The target is an ATP-cone domain-containing protein from Clostridium, and the sequence used here may be just one domain of it. The binding site is a largely helical face, bordered by short strands and loops.

Target sequence: MNVIKKDGSIQNLNIEKIQTSIINASNDINFSLNSSDIKDISNEIITVLNKIRKDNTSTYELVGITIKSLIKLGFRDIAKSYFSHNLI

The binder is a 122-residue nanobody, with binding loops CDR1, CDR2 and CDR3, and it starts as: QVQLVESGGGLVQAGGSLRLSCAASGSTSSAYNQGWYRQAPGKQRELVAVINEFGLTAYADSVEGRSTISSDNAKNTVYLQLSSLKPEDTAVYYCNALKLSKDASALYTDYWGQGTQVTVSS

Computed backbone of the complex, before any changes:
């Protein structure tokens, strides 16, 4: 799975970078995610991504899928923090 | 394609309020983000406020607590309410919509308005 960056460059999807960004967003609001939560969020992101994309996604689409997954799993406050730090 | 037209700018006294409107001429129902940026003379364009497809909002620190972004999907319009305006808020305000392509390319397109001048006098 390739990720098209804002500048048009292409990188491989790295789920660990997404996990790190989620952890940072949760720490910024003093909320501690456990490893089970991170795994569930990651699995939801991959599940959603595979339903809508085969080969390519964009950074903006990944941020949106991550926010959607966080909200679905009950982490709306983390989703707000994540949105503030990862697209603005 | 999408065309964005800003309105509601003008001259206002410090402490005053303005509501900016961004009307779209095409569908923005699939837009990932819609938002407002501003550029003061001699400065880089900066984010003011953004709203995403899930209704989450984010604000620059400089306007947090003094601004509200909202959308009216029936009118295809995004609003920015600014209050407690300061001379530092003087800038050209641009609205923006980011649309993701639905095809396999996963491309995205930024649409920008022409801008509306906001001038805050002391």
């Amino acid at each position: 799975m390739n990720v098209i960056k804002k500048d048009g460059s292409i990188q491989n999807l790295n789920i660990e970078k997404i996990q790190t960004s989620i952890i940072n967003a949760s720490n910024d609001i003093n909320f501690s995610l456990n490893s089970s939560d991170i795994k569930d969020i990651s699995n939801e992101i991959i599940t959603v991504l595979n339903k809508i994309r085969k080969d390519n996604t964009s950074t903006y689409e990944l941020v949106g899928i991550t926010i959607k997954s966080l909200i679905k799993l009950g982490f709306r406050d983390i989703a707000k923090s994540y949105f503030s730090h990862n697209l603005i | 394609q999408v065309q964005l037209v800003e309105s509601g700018g003008g001259l206002v006294q410090a402490g005053g309020s303005l509501r900016l409107s961004c009307a779209a001429s095409g569908s923005t129902s699939s837009a990932y983000n819609q938002g407002w940026y501003r550029q003061a003379p001699g400065k880089q364009r900066e984010l003011v406020a953004v709203i995403n497809e899930f209704g989450l909002t984010a604000y620059a620190d400089s306007v947090e607590g003094r601004s509200t972004i909202s959308s009216d999907n029936a009118k295809n319009t995004v609003y920015l309410q600014l209050s407690s305006l300061k001379p530092e808020d003087t800038a050209v305000y641009y609205c923006n919509a980011l649309k993701l392509s639905k095809d396999a390319s996963a491309l995205y397109t930024d649409y920008w308005g022409q801008g509306t001048q906001v001038t805050v006098s002391s």

Residues are numbered sequentially along each chain, without an antibody numbering scheme. Every structure and every gain, loss or tie described here is computed, not measured. Each candidate changes the current lead, initially the starting nanobody, and is compared with it.

What happens when asparagine 52 in CDR2 changes to aspartate? Predicted affinity falls sharply. Asn52 rests against the target's Phe83, whereas the candidate has no reliable placement. A negative charge may be costly beside that nonpolar ring.

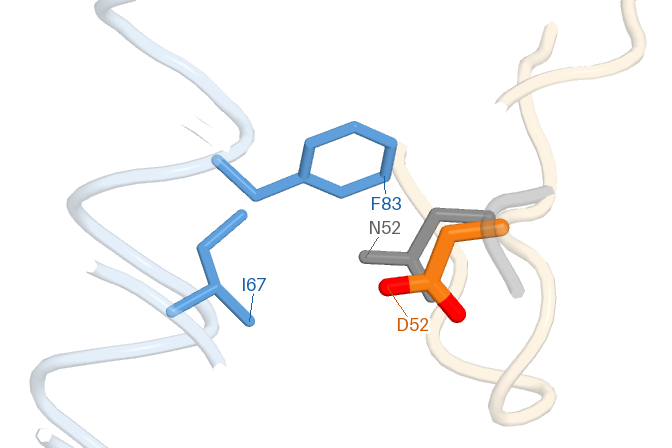
Asparagine 52 to aspartate, overlaid on the earlier pose near Ile67 and Phe83, with the old side chain gray, the new one orange and target residues blue. Each close-up shows one of several predicted models, with close polar atoms joined by dashes; the text counts only contacts that most of the models share.

How about asparagine 33 to aspartate in CDR1, with tyrosine 108 to tryptophan in CDR3? The pair is predicted to bind much more weakly. In the lead, Asn33 meets the target's Phe83, while Tyr108 lies against its Lys6 and Tyr60 and hydrogen-bonds to the Lys6 backbone. No dependable structure emerges, and either change could be responsible.

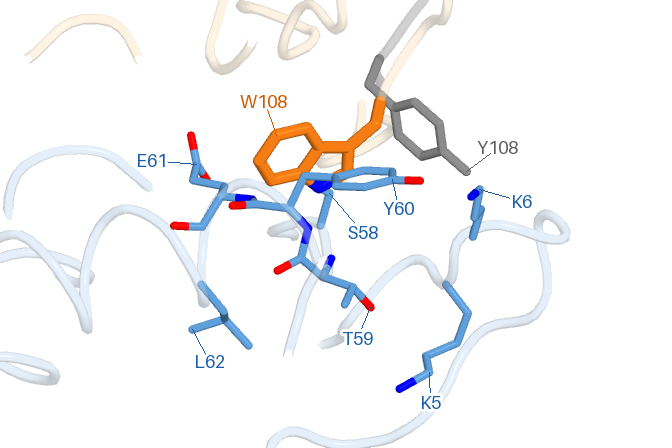
Tyrosine 108 to tryptophan, overlaid on the earlier pose near Lys6, Ser58 and Tyr60.

Suppose we change tyrosine 32 to arginine in CDR1 and lysine 102 to arginine in CDR3? Binding becomes far less likely, by the model. Tyr32 sits against the target's Tyr60 and Gly64, hydrogen-bonding to both backbones, while Lys102 only grazes its Arg53. A charge at 32 may suit that uncharged patch poorly, but the changes are untested separately and the new arrangement is uncertain.

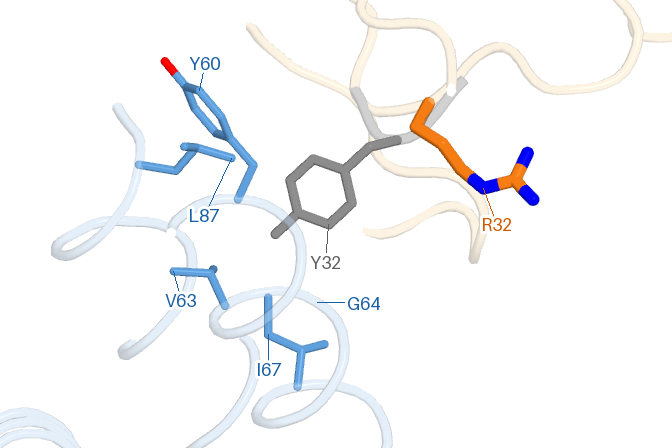
Tyrosine 32 to arginine, overlaid on the earlier pose near Tyr60 and Gly64.

What about alanine 58 to tyrosine in CDR2, with lysine 102 to glutamine? Predicted affinity is about the same, so the lead stays. The larger residue at 58 trades the target's Phe83 for Leu87 and keeps Ser84, apparently an even exchange. Gln102, like the lysine, scarcely reaches the target's Arg53.

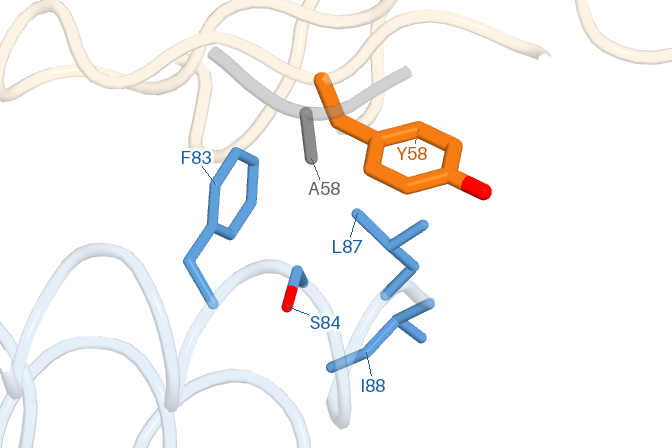
Alanine 58 to tyrosine, beside Phe83, Ser84 and Leu87.

How does tyrosine 32 to tryptophan fare alongside leucine 56 to isoleucine in CDR2? The candidate is predicted to bind far more weakly. Tryptophan lacks tyrosine's hydroxyl, and isoleucine reshapes a side chain that nestles among the target's Ala79, Lys80 and Phe83. Without a trustworthy structure, we cannot divide the blame.

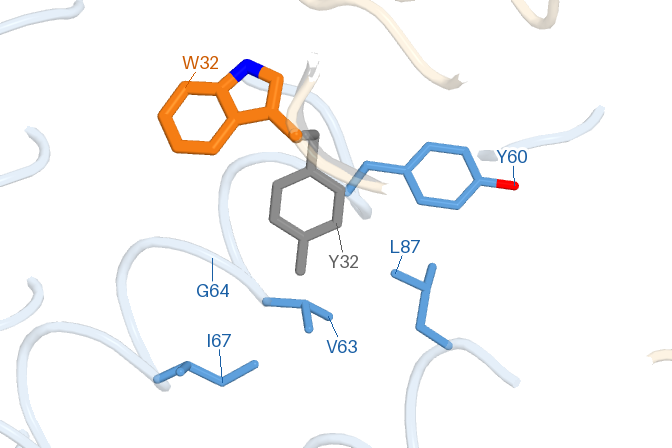
Tyrosine 32 to tryptophan, overlaid on the earlier pose near Tyr60, Gly64 and Ile67.

And phenylalanine 54 to asparagine with leucine 56 to glutamate, both in CDR2? Predicted affinity drops steeply, and the model cannot place the binder with confidence. Phe54 covers the target's Ile67, Lys68 and Ile71, next to the patch under Leu56. Making both polar probably sacrifices too much hydrophobic contact.

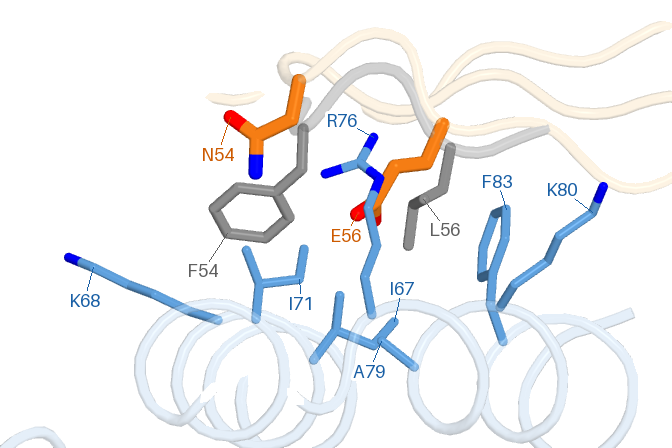
Phenylalanine 54 to asparagine and leucine 56 to glutamate, overlaid on the earlier pose near Ile67, Ile71 and Phe83.

What follows from tyrosine 32 to alanine, with serine 101 to glycine in CDR3? This candidate is predicted to bind more tightly and becomes the current lead. Ala32 has no lasting target contact, while Gly101 keeps the backbone hydrogen bond to the target's Arg53. The binder's Ala106 leaves Thr57, and its Leu107 now meets Ile4, Thr57 and Ser58. That new packing may explain the gain, though this pair alone cannot show which change causes it.

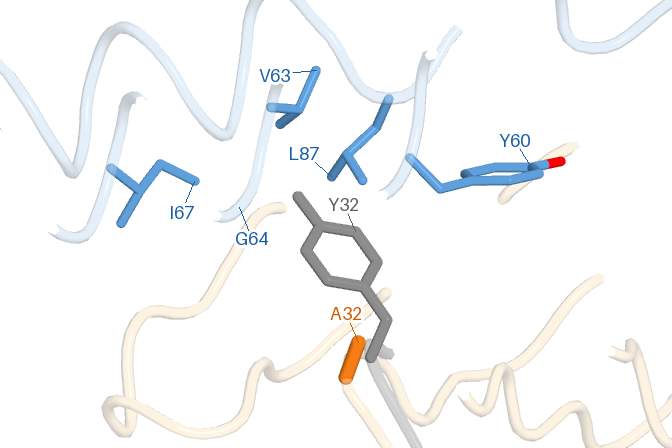
Tyrosine 32 to alanine, beside Tyr60 and Gly64.

What does leucine 56 to threonine do? It makes binding much less likely, by the model, and leaves no convincing complex. Shorter and more polar, threonine presumably cannot fill the space leucine occupies against the target's Ala79, Lys80 and Phe83.

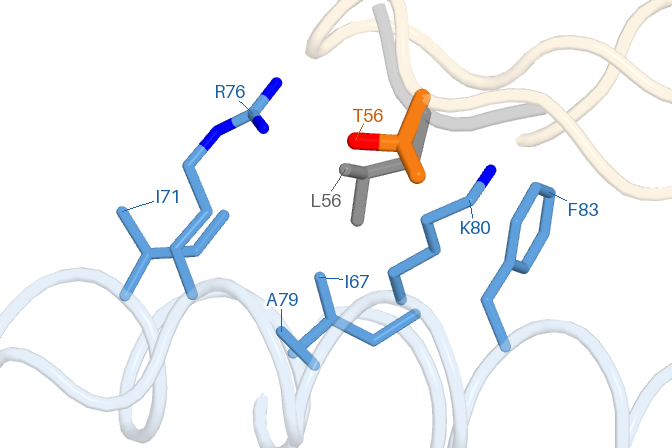
Leucine 56 to threonine, overlaid on the earlier pose near Ala79, Lys80 and Phe83.

How does asparagine 33 to aspartate behave on its own? Predicted affinity falls a long way, and the binder's position becomes uncertain. Asn33 only brushes the target's Phe83 in this lead, so lost contact explains little. Placing a charge near that ring is the likelier cost.

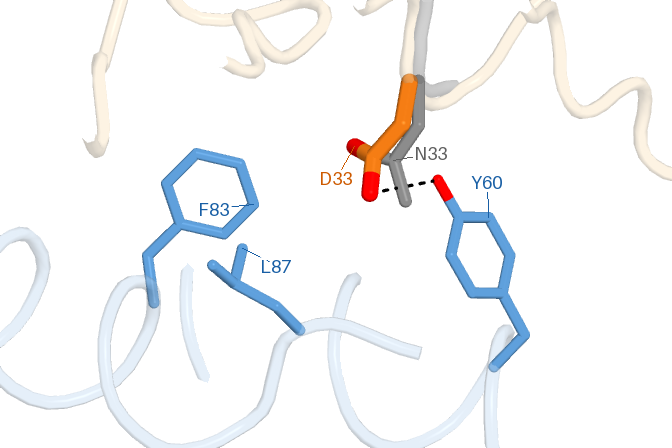
Asparagine 33 to aspartate, beside Tyr60, Phe83 and Leu87.

What if aspartate 103 in CDR3 changes to glutamate? Predicted binding is essentially unchanged, and the lead is kept. Both acids make only marginal contact with the target's Arg53, so the extra length seems to buy nothing.

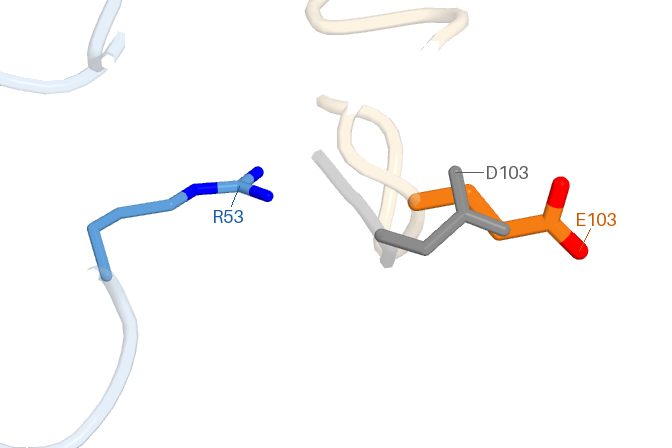
Aspartate 103 to glutamate, beside Arg53.

Where does leucine 56 to tyrosine take us? It is predicted to bind much more weakly, with no settled structure. A large ring does no better than small threonine, suggesting that the target's patch at Ala79, Lys80 and Phe83 suits leucine's particular size and nonpolar shape.

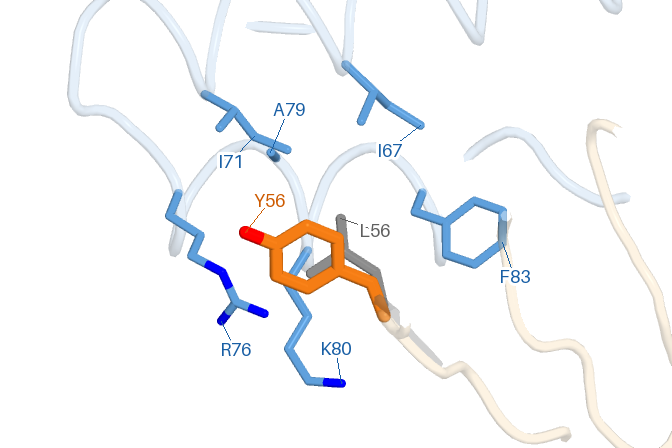
Leucine 56 to tyrosine, overlaid on the earlier pose near Ala79, Lys80 and Phe83.

What comes of leucine 107 to isoleucine in CDR3? Predicted affinity falls heavily. Ile107 fails to hold leucine's contacts with the target's Ile4, Thr57 and Ser58, and the binder's Gly101 loses its hydrogen bond to Arg53. Branching closer to the backbone may disturb how the whole loop sits.

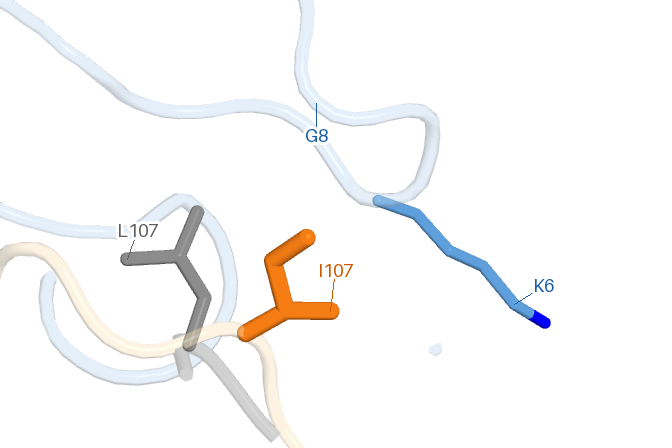
Leucine 107 to isoleucine near Lys6 and Gly8, with the old binder overlaid on the new pose.

How about asparagine 52 to methionine, with leucine 100 to lysine in CDR3? By the model, the pair is far less likely to bind, and its placement is unreliable. Leu100 lies against the target's Tyr60 and Glu61. Lysine might pair with that glutamate, but any benefit is hidden by other costs, at either changed position.

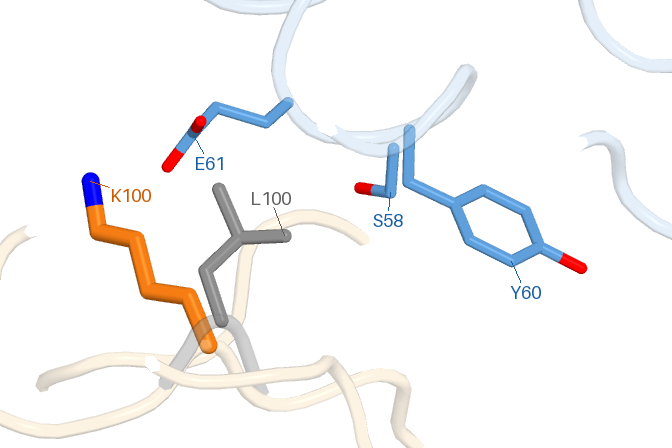
Leucine 100 to lysine, overlaid on the earlier pose near Tyr60 and Glu61.

What is the effect of asparagine 52 to serine? Predicted binding is much weaker, and no firm arrangement replaces the one with Asn52 against the target's Phe83. Serine is neutral, so charge cannot be the whole story here. Asparagine's size and amide group may both matter.

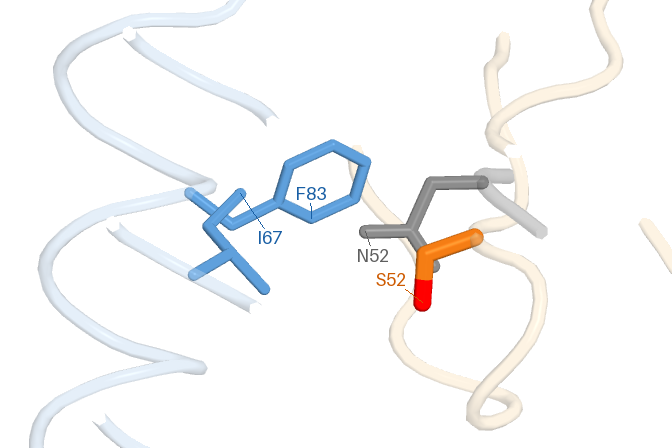
Asparagine 52 to serine, beside Ile67 and Phe83.

Suppose we combine alanine 58 to arginine with leucine 100 to isoleucine? Predicted affinity drops sharply, leaving no credible complex. Ala58 now touches the target's Phe83 and Leu87, plausibly poor neighbors for a long, charged side chain. But isoleucine could equally spoil the fit against its Tyr60 and Glu61.

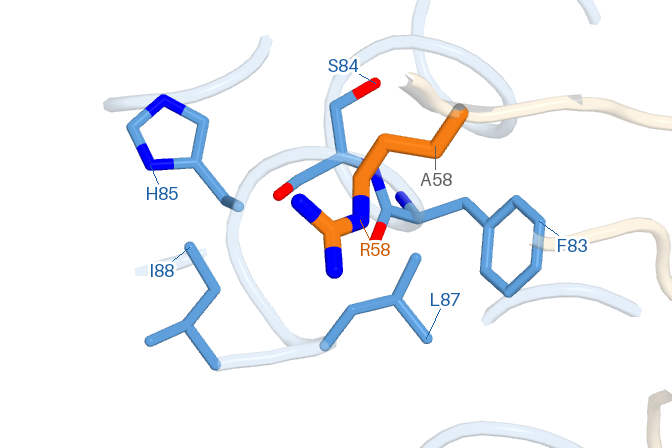
Alanine 58 to arginine, overlaid on the earlier pose near Phe83, Ser84 and Leu87.

And asparagine 52 to tyrosine? This candidate is predicted to bind far more weakly. Tyr52 reaches the target's Tyr60, Val63, Gly64, Phe83 and Leu87, and hydrogen-bonds to the Tyr60 backbone, but the nanobody sits differently. Broader contact at one residue apparently does not repay leaving the earlier fit.

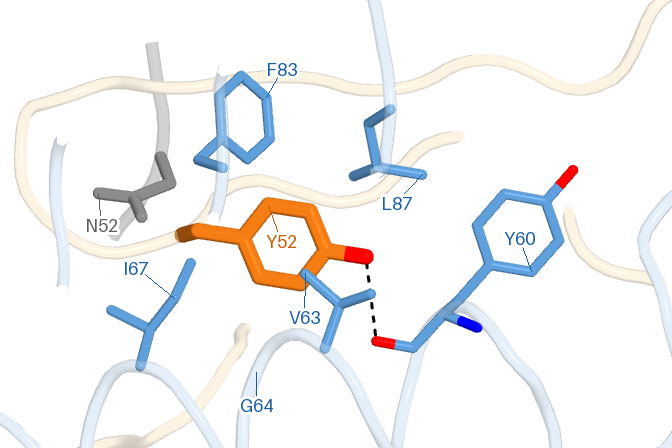
Asparagine 52 to tyrosine, among Tyr60, Val63, Gly64, Phe83 and Leu87.

What happens with glycine 101 to serine, the starting residue? Predicted affinity rises, giving a new lead. The backbone hydrogen bond to the target's Arg53 persists, so contacts do not explain the gain, although serine may steady the loop. This lead differs from the start only by Ala32, which therefore earns the credit for the earlier improvement.

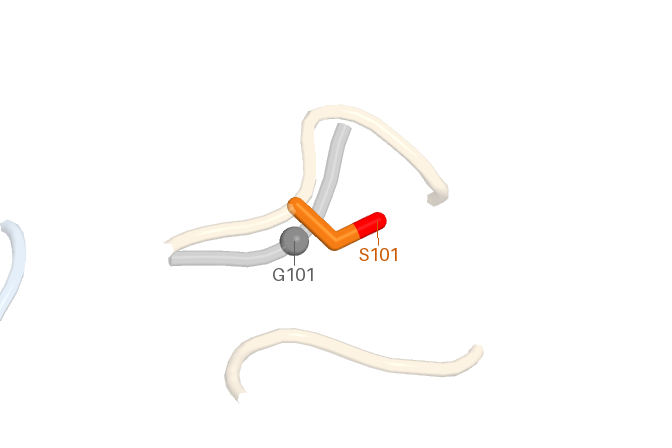
Glycine 101 to serine, with no target residue close enough to be drawn.

What does asparagine 33 to tyrosine bring? It is predicted to bind more tightly and is carried forward. Where asparagine skims the target's Phe83, Tyr33 presses against Tyr60, Phe83 and Ile88 and hydrogen-bonds to the backbones of Tyr60 and Gly64. Those are the partners Tyr32 once had, so the ring may simply serve better from this position. Nearby, the binder's Val50 swaps Leu87 for Ile88, and its Ala58 releases Ser84 and Leu87.

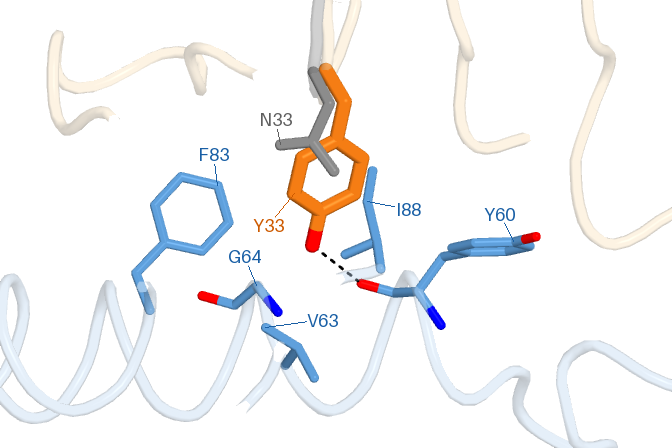
Asparagine 33 to tyrosine, among Tyr60, Gly64, Phe83 and Ile88.

How does tyrosine 33 to valine compare? Binding is much less likely, by the model, so Tyr33 stays. Valine keeps no stable target contact, presumably because it lacks both reach and a hydroxyl. The binder's Val50 slips from Ile88 back to Leu87, its Leu107 loses Asn56, and its Tyr108 loses Ser58.

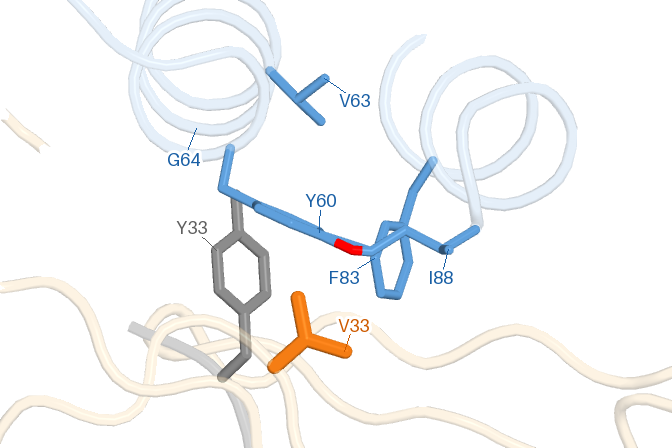
Tyrosine 33 to valine, beside Tyr60, Gly64, Phe83 and Ile88.

The best design overall carries tyrosine 32 to alanine and asparagine 33 to tyrosine. It is predicted to bind far more tightly than the start, with a confidently modelled interface.

Final sequence: QVQLVESGGGLVQAGGSLRLSCAASGSTSSAAYQGWYRQAPGKQRELVAVINEFGLTAYADSVEGRSTISSDNAKNTVYLQLSSLKPEDTAVYYCNALKLSKDASALYTDYWGQGTQVTVSS

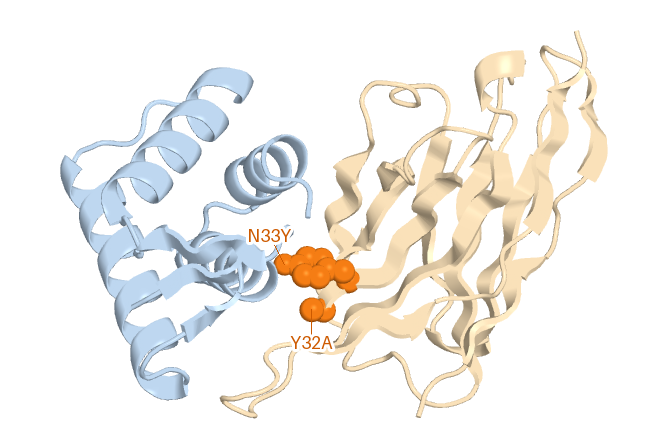
The final complex, with the target pale blue, the binder pale orange and the side chains that differ from the start as orange spheres.

So what does this target want? In CDR1, the predictions favor a small residue at 32 beside a tyrosine at 33, whose ring and hydroxyl can engage the target's Tyr60, Gly64, Phe83 and Ile88. In CDR2, they favor asparagine at 52 against Phe83 and leucine at 56 against Ala79, Lys80 and Phe83. The aromatic Phe54 covers the target's Ile67 and Ile71, though it is never changed alone.

In CDR3, the predictions favor leucine at 107 against the target's strand residues, and serine over glycine at 101, where the backbone bonds to Arg53. The binder's Leu100 and Tyr108 flank the target's Tyr60 and seem worth keeping, on the evidence of paired changes only. Position 103 tolerates either acid, and 58 and 102 accept tyrosine and glutamine together, without predicted gain.

The predictions argue against aspartate at 33 or 52, valine at 33, and smaller or bulkier replacements at 52 and 56. Even isoleucine for leucine at 107 is disfavored, which suggests that shape matters here as much as hydrophobicity.